Mutations in an antibody Fv modelled against a DUF317 protein

The target is a DUF317 domain-containing protein from Streptomycetaceae, possibly a single domain of it: MPDLREHAGRHYAIRFHYALPDDAWAVEPSEAVPAPAASTGAQNPGAHLPGAAFLVGFVPDEDPALEPTVHIHSHDEHVIPYAIMRWFMEQVTEQVESCRAAYAQENPEAVE

The starting Fv, numbered sequentially along each chain, is: VH: QVQLQQSGPELEKPGASVKISCKASGYLSTRRVINWVKQSHGKSLEWIGLIHIPMVYTSYNQKFRGKATLTVDKSSSTAYMDLLSLTSEDSAVYFCARPRHKKGGEDYWGSGTPVTVSS VL: DIELTQSPAIMSASPGEKVTMTCSASSSVNYIHWYQQKSGTSPKRWIYDTYNLDSGVPGRFSGSGSGNSYSLTISSVEAEDDATYYCQQIFYYPVTFGSGTKVEIK

The predicted pose of the binder on its target:
Amino acid sequence: MPDLREHAGRHYAIRFHYALPDDAWAVEPSEAVPAPAASTGAQNPGAHLPGAAFLVGFVPDEDPALEPTVHIHSHDEHVIPYAIMRWFMEQVTEQVESCRAAYAQENPEAVE
Amino acid sequence: QVQLQQSGPELEKPGASVKISCKASGYLSTRRVINWVKQSHGKSLEWIGLIHIPMVYTSYNQKFRGKATLTVDKSSSTAYMDLLSLTSEDSAVYFCARPRHKKGGEDYWGSGTPVTVSS
Amino acid sequence: DIELTQSPAIMSASPGEKVTMTCSASSSVNYIHWYQQKSGTSPKRWIYDTYNLDSGVPGRFSGSGSGNSYSLTISSVEAEDDATYYCQQIFYYPVTFGSGTKVEIK
Repeated sequence: MPDLREHAGRHYAIRFHYALPDDAWAVEPSEAVPAPAASTGAQNPGAHLPGAAFLVGFVPDEDPALEPTVHIHSHDEHVIPYAIMRWFMEQVTEQVESCRAAYAQENPEAVE
Repeated sequence: QVQLQQSGPELEKPGASVKISCKASGYLSTRRVINWVKQSHGKSLEWIGLIHIPMVYTSYNQKFRGKATLTVDKSSSTAYMDLLSLTSEDSAVYFCARPRHKKGGEDYWGSGTPVTVSS
Repeated sequence: DIELTQSPAIMSASPGEKVTMTCSASSSVNYIHWYQQKSGTSPKRWIYDTYNLDSGVPGRFSGSGSGNSYSLTISSVEAEDDATYYCQQIFYYPVTFGSGTKVEIK
């Protein structure tokens, strides 16, 4: 379920999905693309879908002591507006906090 | 020890629906990802999808969209799968599982829920 | 979808024989897991990350391979090895399993 944001006339998306090989959440910012009209039946002409990710933030799901990482894809040059990069980092932080809260509920003695 | 306890066998008519439960015992398994797997009549295993219980996030194999619906009751640590509009092709054993992919992790599977669809 | 093709589908072996089964992927994957399933039971992860035996798995089992081609070998089969073995990939959604190799011990 991607979050969408407009910045300076362009649209951006953050997609969240669970990365099974890593036992981690993947957070993927991209420039959003308009949804094909055929797929929506022209009912939502302003709809946008995630594009190719600039970066991938990994948030470990099981161990709150593991540090989240950001992985840079080997792509053509991309210019990421500061506001979009800040938004991405805030979403990674929120995911880290959500994982920590879930861990604390499961392991009350482990919380320090 | 963490266990996944599934509901018992189901015998249903074509067109009916069934709801299969998967209850985690033990502390850690109920807060993670539960996978659902179909095994038809002594054949290979098909991944249906997953649900992340704490975040209530789902990911489906497109083959099972519209057939299977995954839900969770966080208060009882129970995951559910609904199978809709049953046909004989849905007759199978259905497993819930919490596989661990990292080194040293434990792999947990439910005992399976047989579903038989008869005319 | 990544298709995993296992060969042979069924094999028979006598105690003490060496057996090898293969898992061929339709596209390259980084690694696979192997599951053992005995009749009437749920699958159990047997070998993870291509090479690593799960806890309690006898040392007579080994895994090998990379890319598109993987193998499970039992150096000297025993009666308790009578089961069906499945390979699995998890790198590309949907998660897929191989067609299975049934090992029958005489």

All structures and outcomes described here are computed rather than measured, and real binding may differ.

The heavy L28→R + R32→D + H101→V variant probably binds the target worse, according to the prediction, and is set aside. Heavy R32 lies against target D61 and E62, hydrogen-bonds to the D61 backbone and forms a salt bridge with target E106. Aspartate holds none of these contacts and is plausibly repelled by the acidic patch, although heavy R31 steps in at D61. Heavy position 101 also lets go of target L20, while 28 has no stable contact either way.

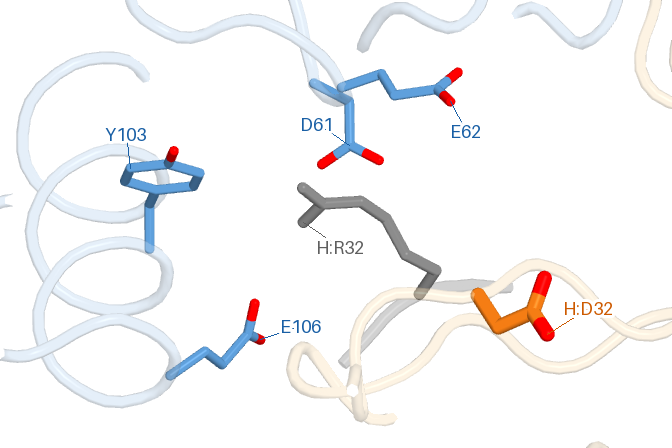
Heavy R32→D beside target D61, E62, Y103 and E106, with the old side chain gray, the new one orange and the target blue. The close-ups each come from a single predicted structure, whose polar contacts are dashed; a bond that most other predictions lack is treated as absent in the text.

Should heavy R31→E + Y57→T be made, recognition of the target is expected to deteriorate sharply. In the parent, the best design so far, heavy R31 rests on target E106, and heavy Y57 covers target H17, Y18 and W25. The variant cannot be placed reliably, so charge repulsion and the loss of aromatic packing are only possible causes.

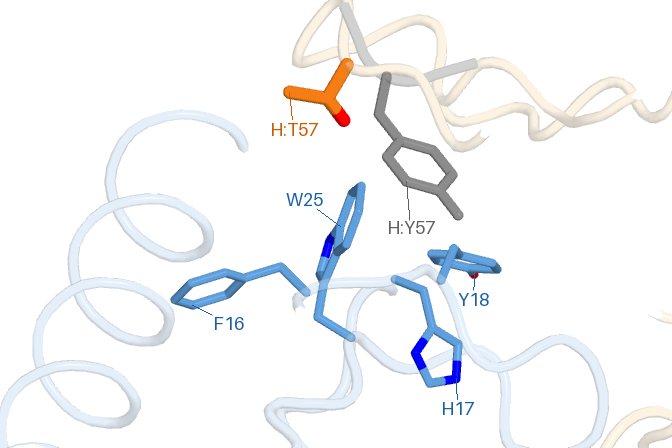
Heavy Y57→T with target F16, H17, Y18 and W25.

The heavy Y57→K variant is predicted to bind worse than the parent. Lysine retains target W25 but gives up H17 and Y18, the Fv shifts, and heavy M55 leaves target C99. A slender, charged side chain seems a poor substitute for a broad ring on these strand residues.

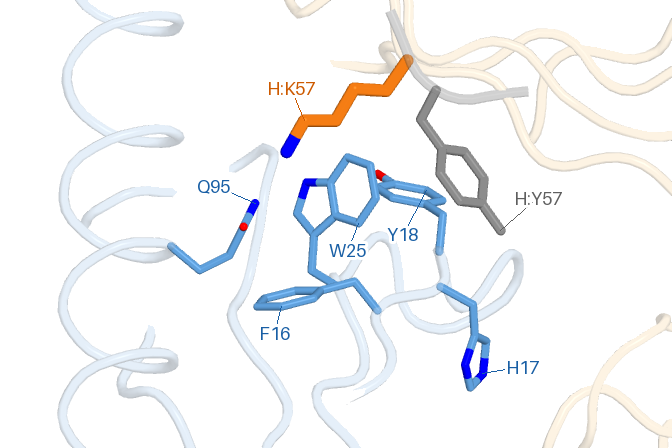
Heavy Y57→K with target F16, H17, Y18, W25 and Q95.

The heavy R31→S variant's computed affinity probably stays level with that of the parent, which is retained. Arginine's packing against target E106 gives way to a glancing contact with target E62, suggesting that this arginine contributes little.

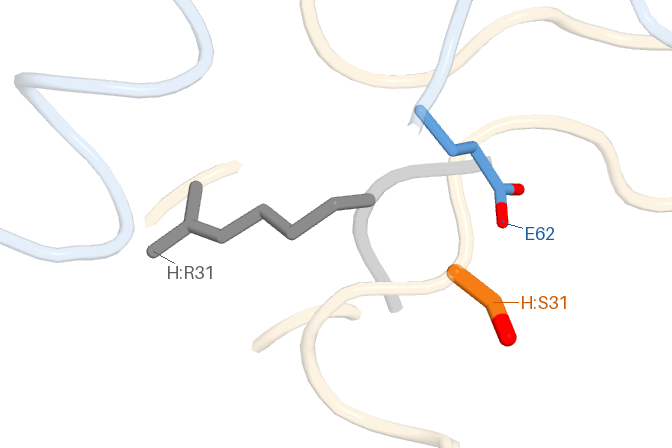
Heavy R31→S near target E62, with the parent superposed on the new pose.

Where heavy S29→A + R31→L is made, predicted affinity climbs, and this design becomes the parent. Neither new residue holds a lasting contact, and heavy M55 loses target C99. The gains lie in CDR-H3, where heavy R98 forms a salt bridge with target E62, heavy R100 packs against the same glutamate, and heavy H101 meets target P21. The effect may therefore be indirect, and neither mutation can be credited alone.

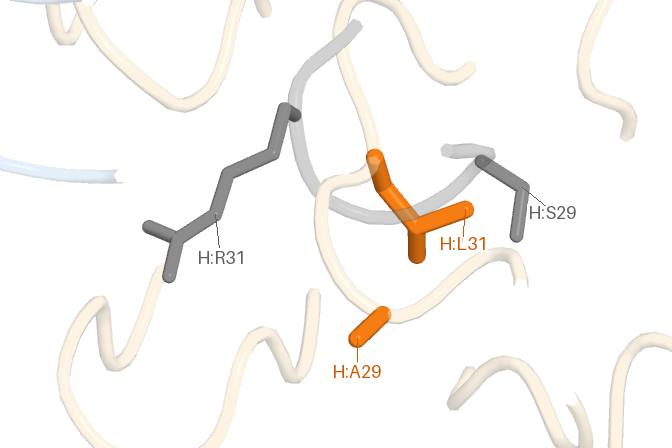
Heavy S29→A + R31→L, with no target residue near enough to draw.

If we introduce heavy R32→M + Y57→I + R98→K, the model gives much looser binding and no trustworthy complex. In the parent, heavy R32 and R98 pair with target D61 and E62, respectively, while heavy Y57 spans target H17, Y18 and W25. Disturbing the charged and aromatic contacts together probably costs too much, though their shares cannot be separated.

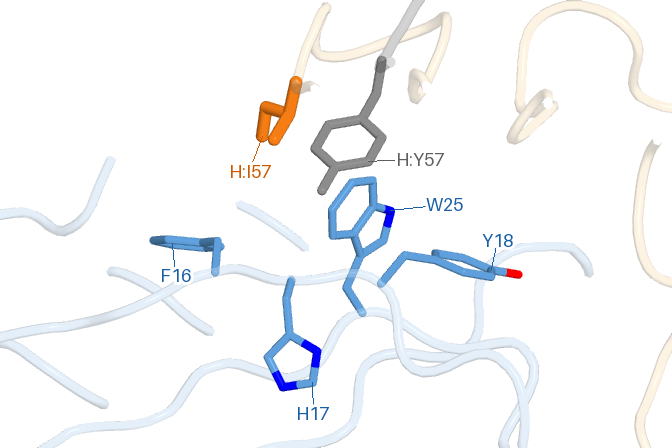
Heavy Y57→I with target F16, H17, Y18 and W25.

The heavy V33→W + M55→E variant probably binds far worse, as modelled. Heavy V33 originally sits against target Y18, and heavy M55 against target W25 and S98. Tryptophan may crowd the first site and glutamate may bury a charge at the second, but the variant's placement is too uncertain to tell.

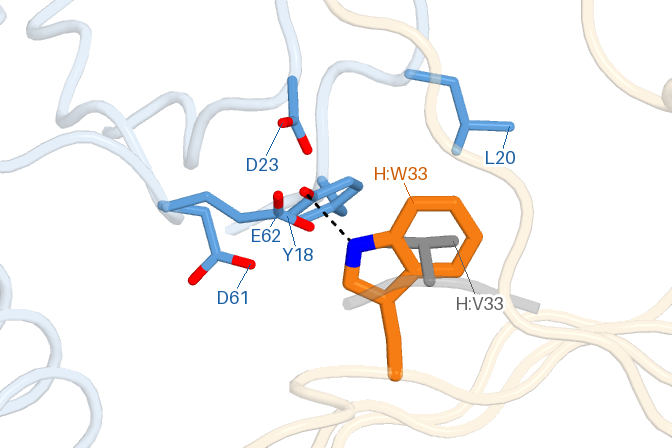
Heavy V33→W with target Y18, L20, D23, D61 and E62.

Should heavy H52→V be made, recognition is predicted to deteriorate. Valine still touches target Y18 and W25 but loses histidine's packing and hydrogen bond with target D61. The Fv moves, heavy M55 leaves W25, and heavy R98 trades target E62 for E106. Histidine seems to suit this boundary between aromatic and acidic surfaces because its ring can both pack and hydrogen-bond.

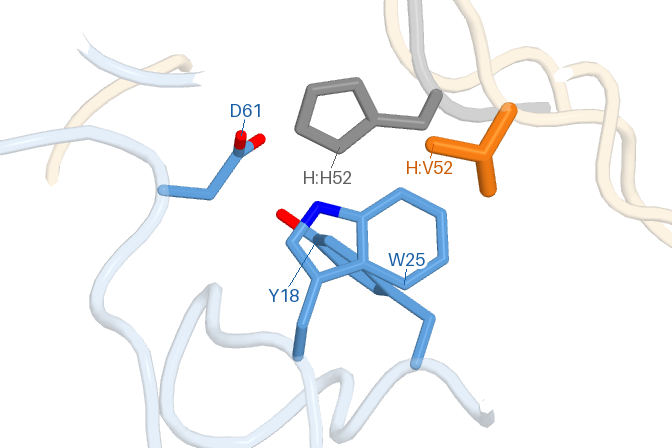
Heavy H52→V with target Y18, W25 and D61.

The heavy T30→S + light Y93→L variant is expected to bind about as well as the parent, and is not adopted. Heavy T30 only grazes target E106 and N107, whereas light Y93 hydrogen-bonds to the backbone of target Y18 and leans on target L20. Neither replacement keeps a stable contact, so the contacts do not explain why the change is tolerated.

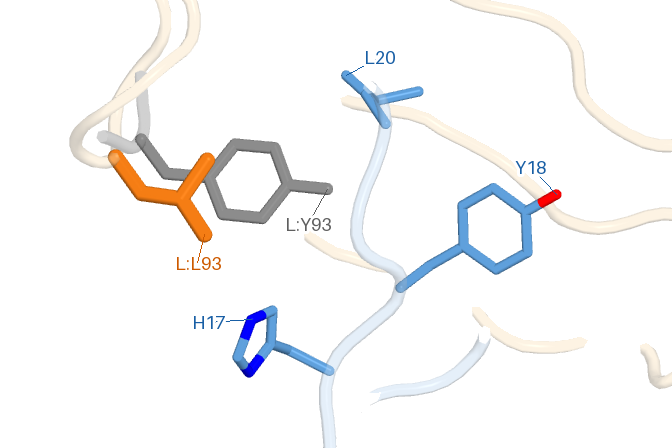
Light Y93→L with target H17, Y18 and L20.

The modelled affinity of the heavy V33→L + heavy P54→V + light F91→Y variant probably rises above the parent's, and all three mutations are carried forward. Heavy L33 stays on target Y18, and light Y91 on target P21. Whereas proline scarcely reaches target A102, heavy V54 packs against both A102 and Y103, and heavy R32 and H52 also gain Y103. Fuller coverage of this target helix is a plausible explanation, although no single mutation is isolated.

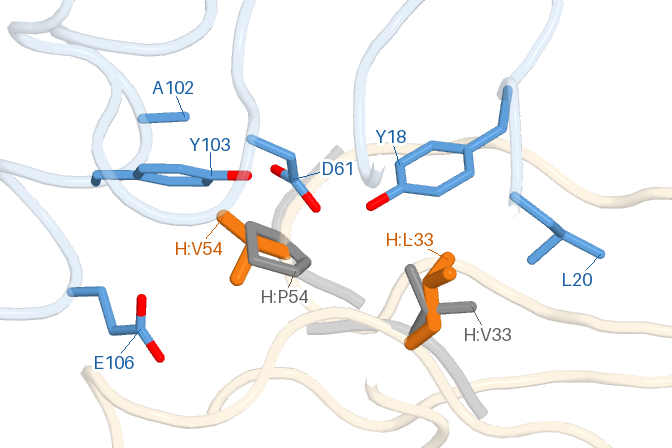
Heavy V33→L + P54→V with target Y18, L20, D61, A102, Y103 and E106.

Where heavy Y27→H + L28→R + Y57→M is made, computed affinity slips. Heavy positions 27 and 28 have no persistent contact before or after. Methionine keeps target Y18 and W25 but loses H17 and the hydrogen bond that heavy Y57 makes to the Y18 backbone in this parent. Heavy R32, H52 and V54 also release target Y103. Hydrophobicity alone may thus be insufficient at heavy 57, though the other mutations could contribute.

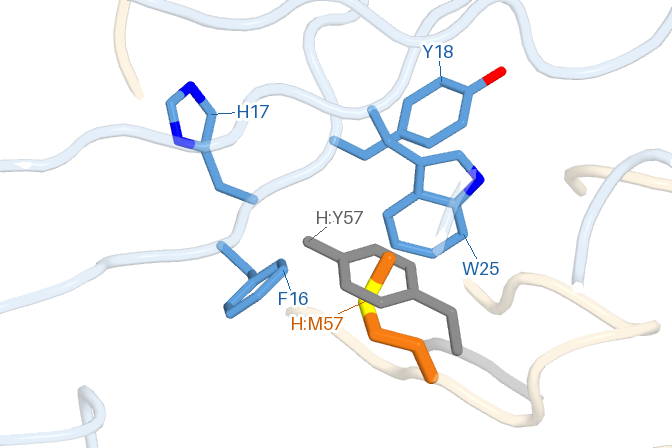
Heavy Y57→M with target F16, H17, Y18 and W25.

If we introduce heavy Y27→F + heavy L33→F + light V95→R, we can expect far looser binding. In the parent, heavy Y27 has no regular partner, heavy L33 contacts target Y18, and light V95 brushes target L20. No dependable arrangement emerges for the variant. As with tryptophan earlier, a ring at heavy 33 may be too bulky, but a charge beside the nonpolar L20 could equally be responsible.

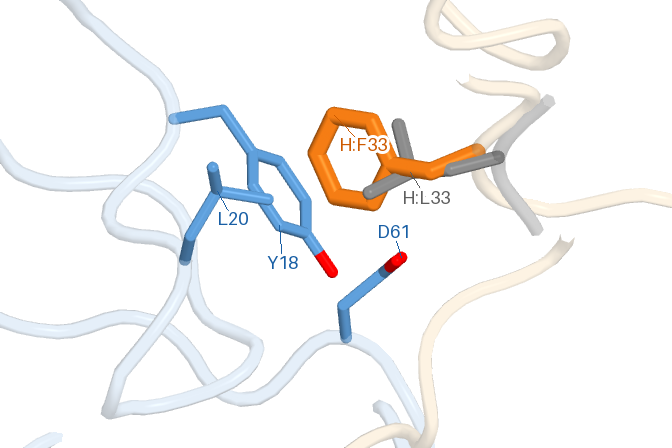
Heavy L33→F with target Y18, L20 and D61, the variant superposed on the parent's pose.

The heavy L28→R + H101→V variant probably binds about equally, by prediction, and the parent stands. Heavy R28 remains unengaged. Heavy 101 exchanges packing on target L20 and a backbone hydrogen bond to target D23 for packing on target E62, while heavy H52 and V54 lose target Y103. Both mutations also appear in the first design, so their neutrality here points to heavy R32→D as the likely liability there, although the parents differ.

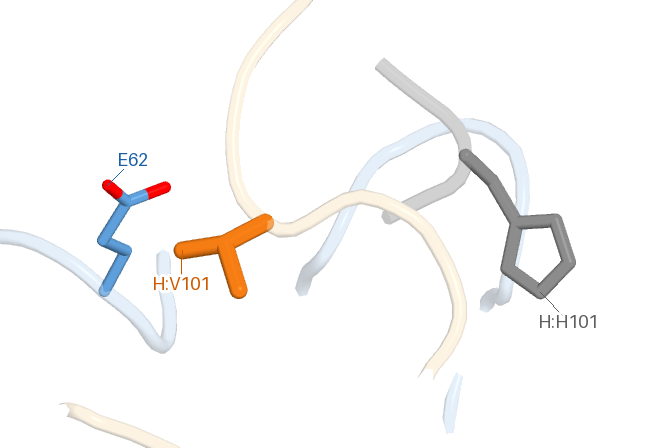
Heavy H101→V near target E62, with the parent superposed on the new pose.

Should heavy G105→K be made, recognition is predicted to improve, and this design becomes the parent. Neither glycine nor lysine steadily touches the target, and heavy K102 loses its packing on target D23, so the contacts do not account for the gain. Longer-range attraction to the acidic surface or a less flexible CDR-H3 might.

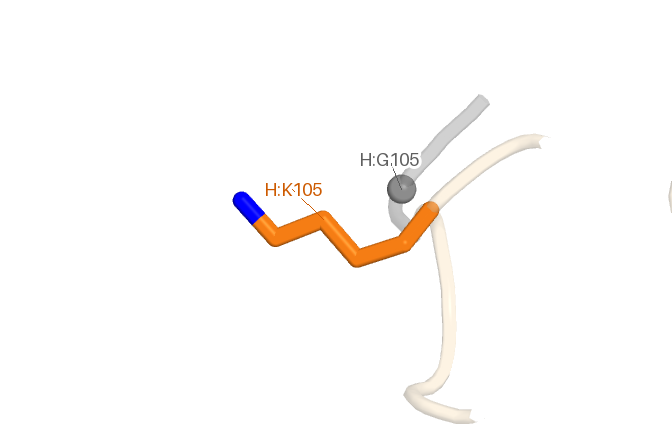
Heavy G105→K, with no target residue near enough to draw.

The light Y31→S + I90→L variant is computed to bind about as well as the parent and is not kept. Light 31 makes no sustained contact in either form, and leucine at light 90 covers target L20 and P21 just as isoleucine does, consistent with a site that accepts either aliphatic shape.

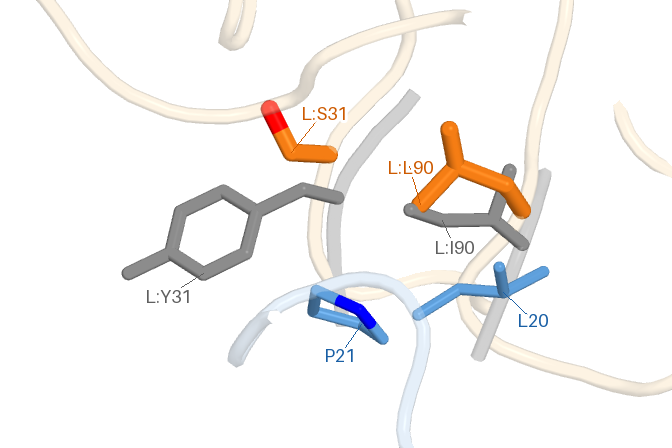
Light Y31→S + I90→L with target L20 and P21.

The best design overall carries heavy S29→A + R31→L + V33→L + P54→V + G105→K together with light F91→Y. It is predicted to bind far better than the starting Fv, with moderate confidence in the modelled interface. Its sequence is: VH: QVQLQQSGPELEKPGASVKISCKASGYLATLRLINWVKQSHGKSLEWIGLIHIVMVYTSYNQKFRGKATLTVDKSSSTAYMDLLSLTSEDSAVYFCARPRHKKGKEDYWGSGTPVTVSS VL: DIELTQSPAIMSASPGEKVTMTCSASSSVNYIHWYQQKSGTSPKRWIYDTYNLDSGVPGRFSGSGSGNSYSLTISSVEAEDDATYYCQQIYYYPVTFGSGTKVEIK

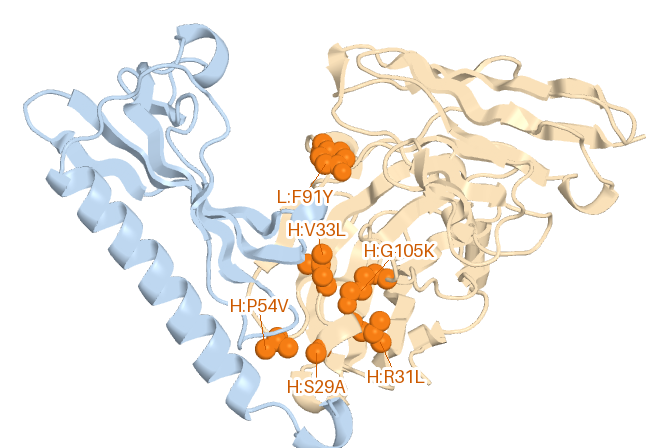
The whole final complex, with the target pale blue, the binder pale orange and side chains that differ from the start as orange spheres.

The predictions favor a binder that covers the target's aromatic strand residues and meets the neighboring acids with positive charge. On target H17, Y18 and W25, they prefer tyrosine at heavy 57, supported by a histidine at heavy 52 that also hydrogen-bonds to target D61. Single mutations back both choices. Arginines at heavy 32, 98 and 100 serve the acidic patch of target D23, D61, E62 and E106, and lysine at heavy 105 helps without a stable contact.

Around this core, the favored designs use medium-sized nonpolar side chains: leucine at heavy 33 on target Y18, and valine and methionine at heavy 54 and 55 on the helix bearing target Y103. Heavy L50 and light I90, Y91 and Y93 cover target L20 and P21, although light 90 and 93 appear to tolerate leucine. The predictions argue against giving up the ring at heavy 52 or 57. More tentatively, because these changes occur only in combination, they disfavor acidic residues at heavy 31, 32 and 55, large aromatics at heavy 33, and arginine at light 95.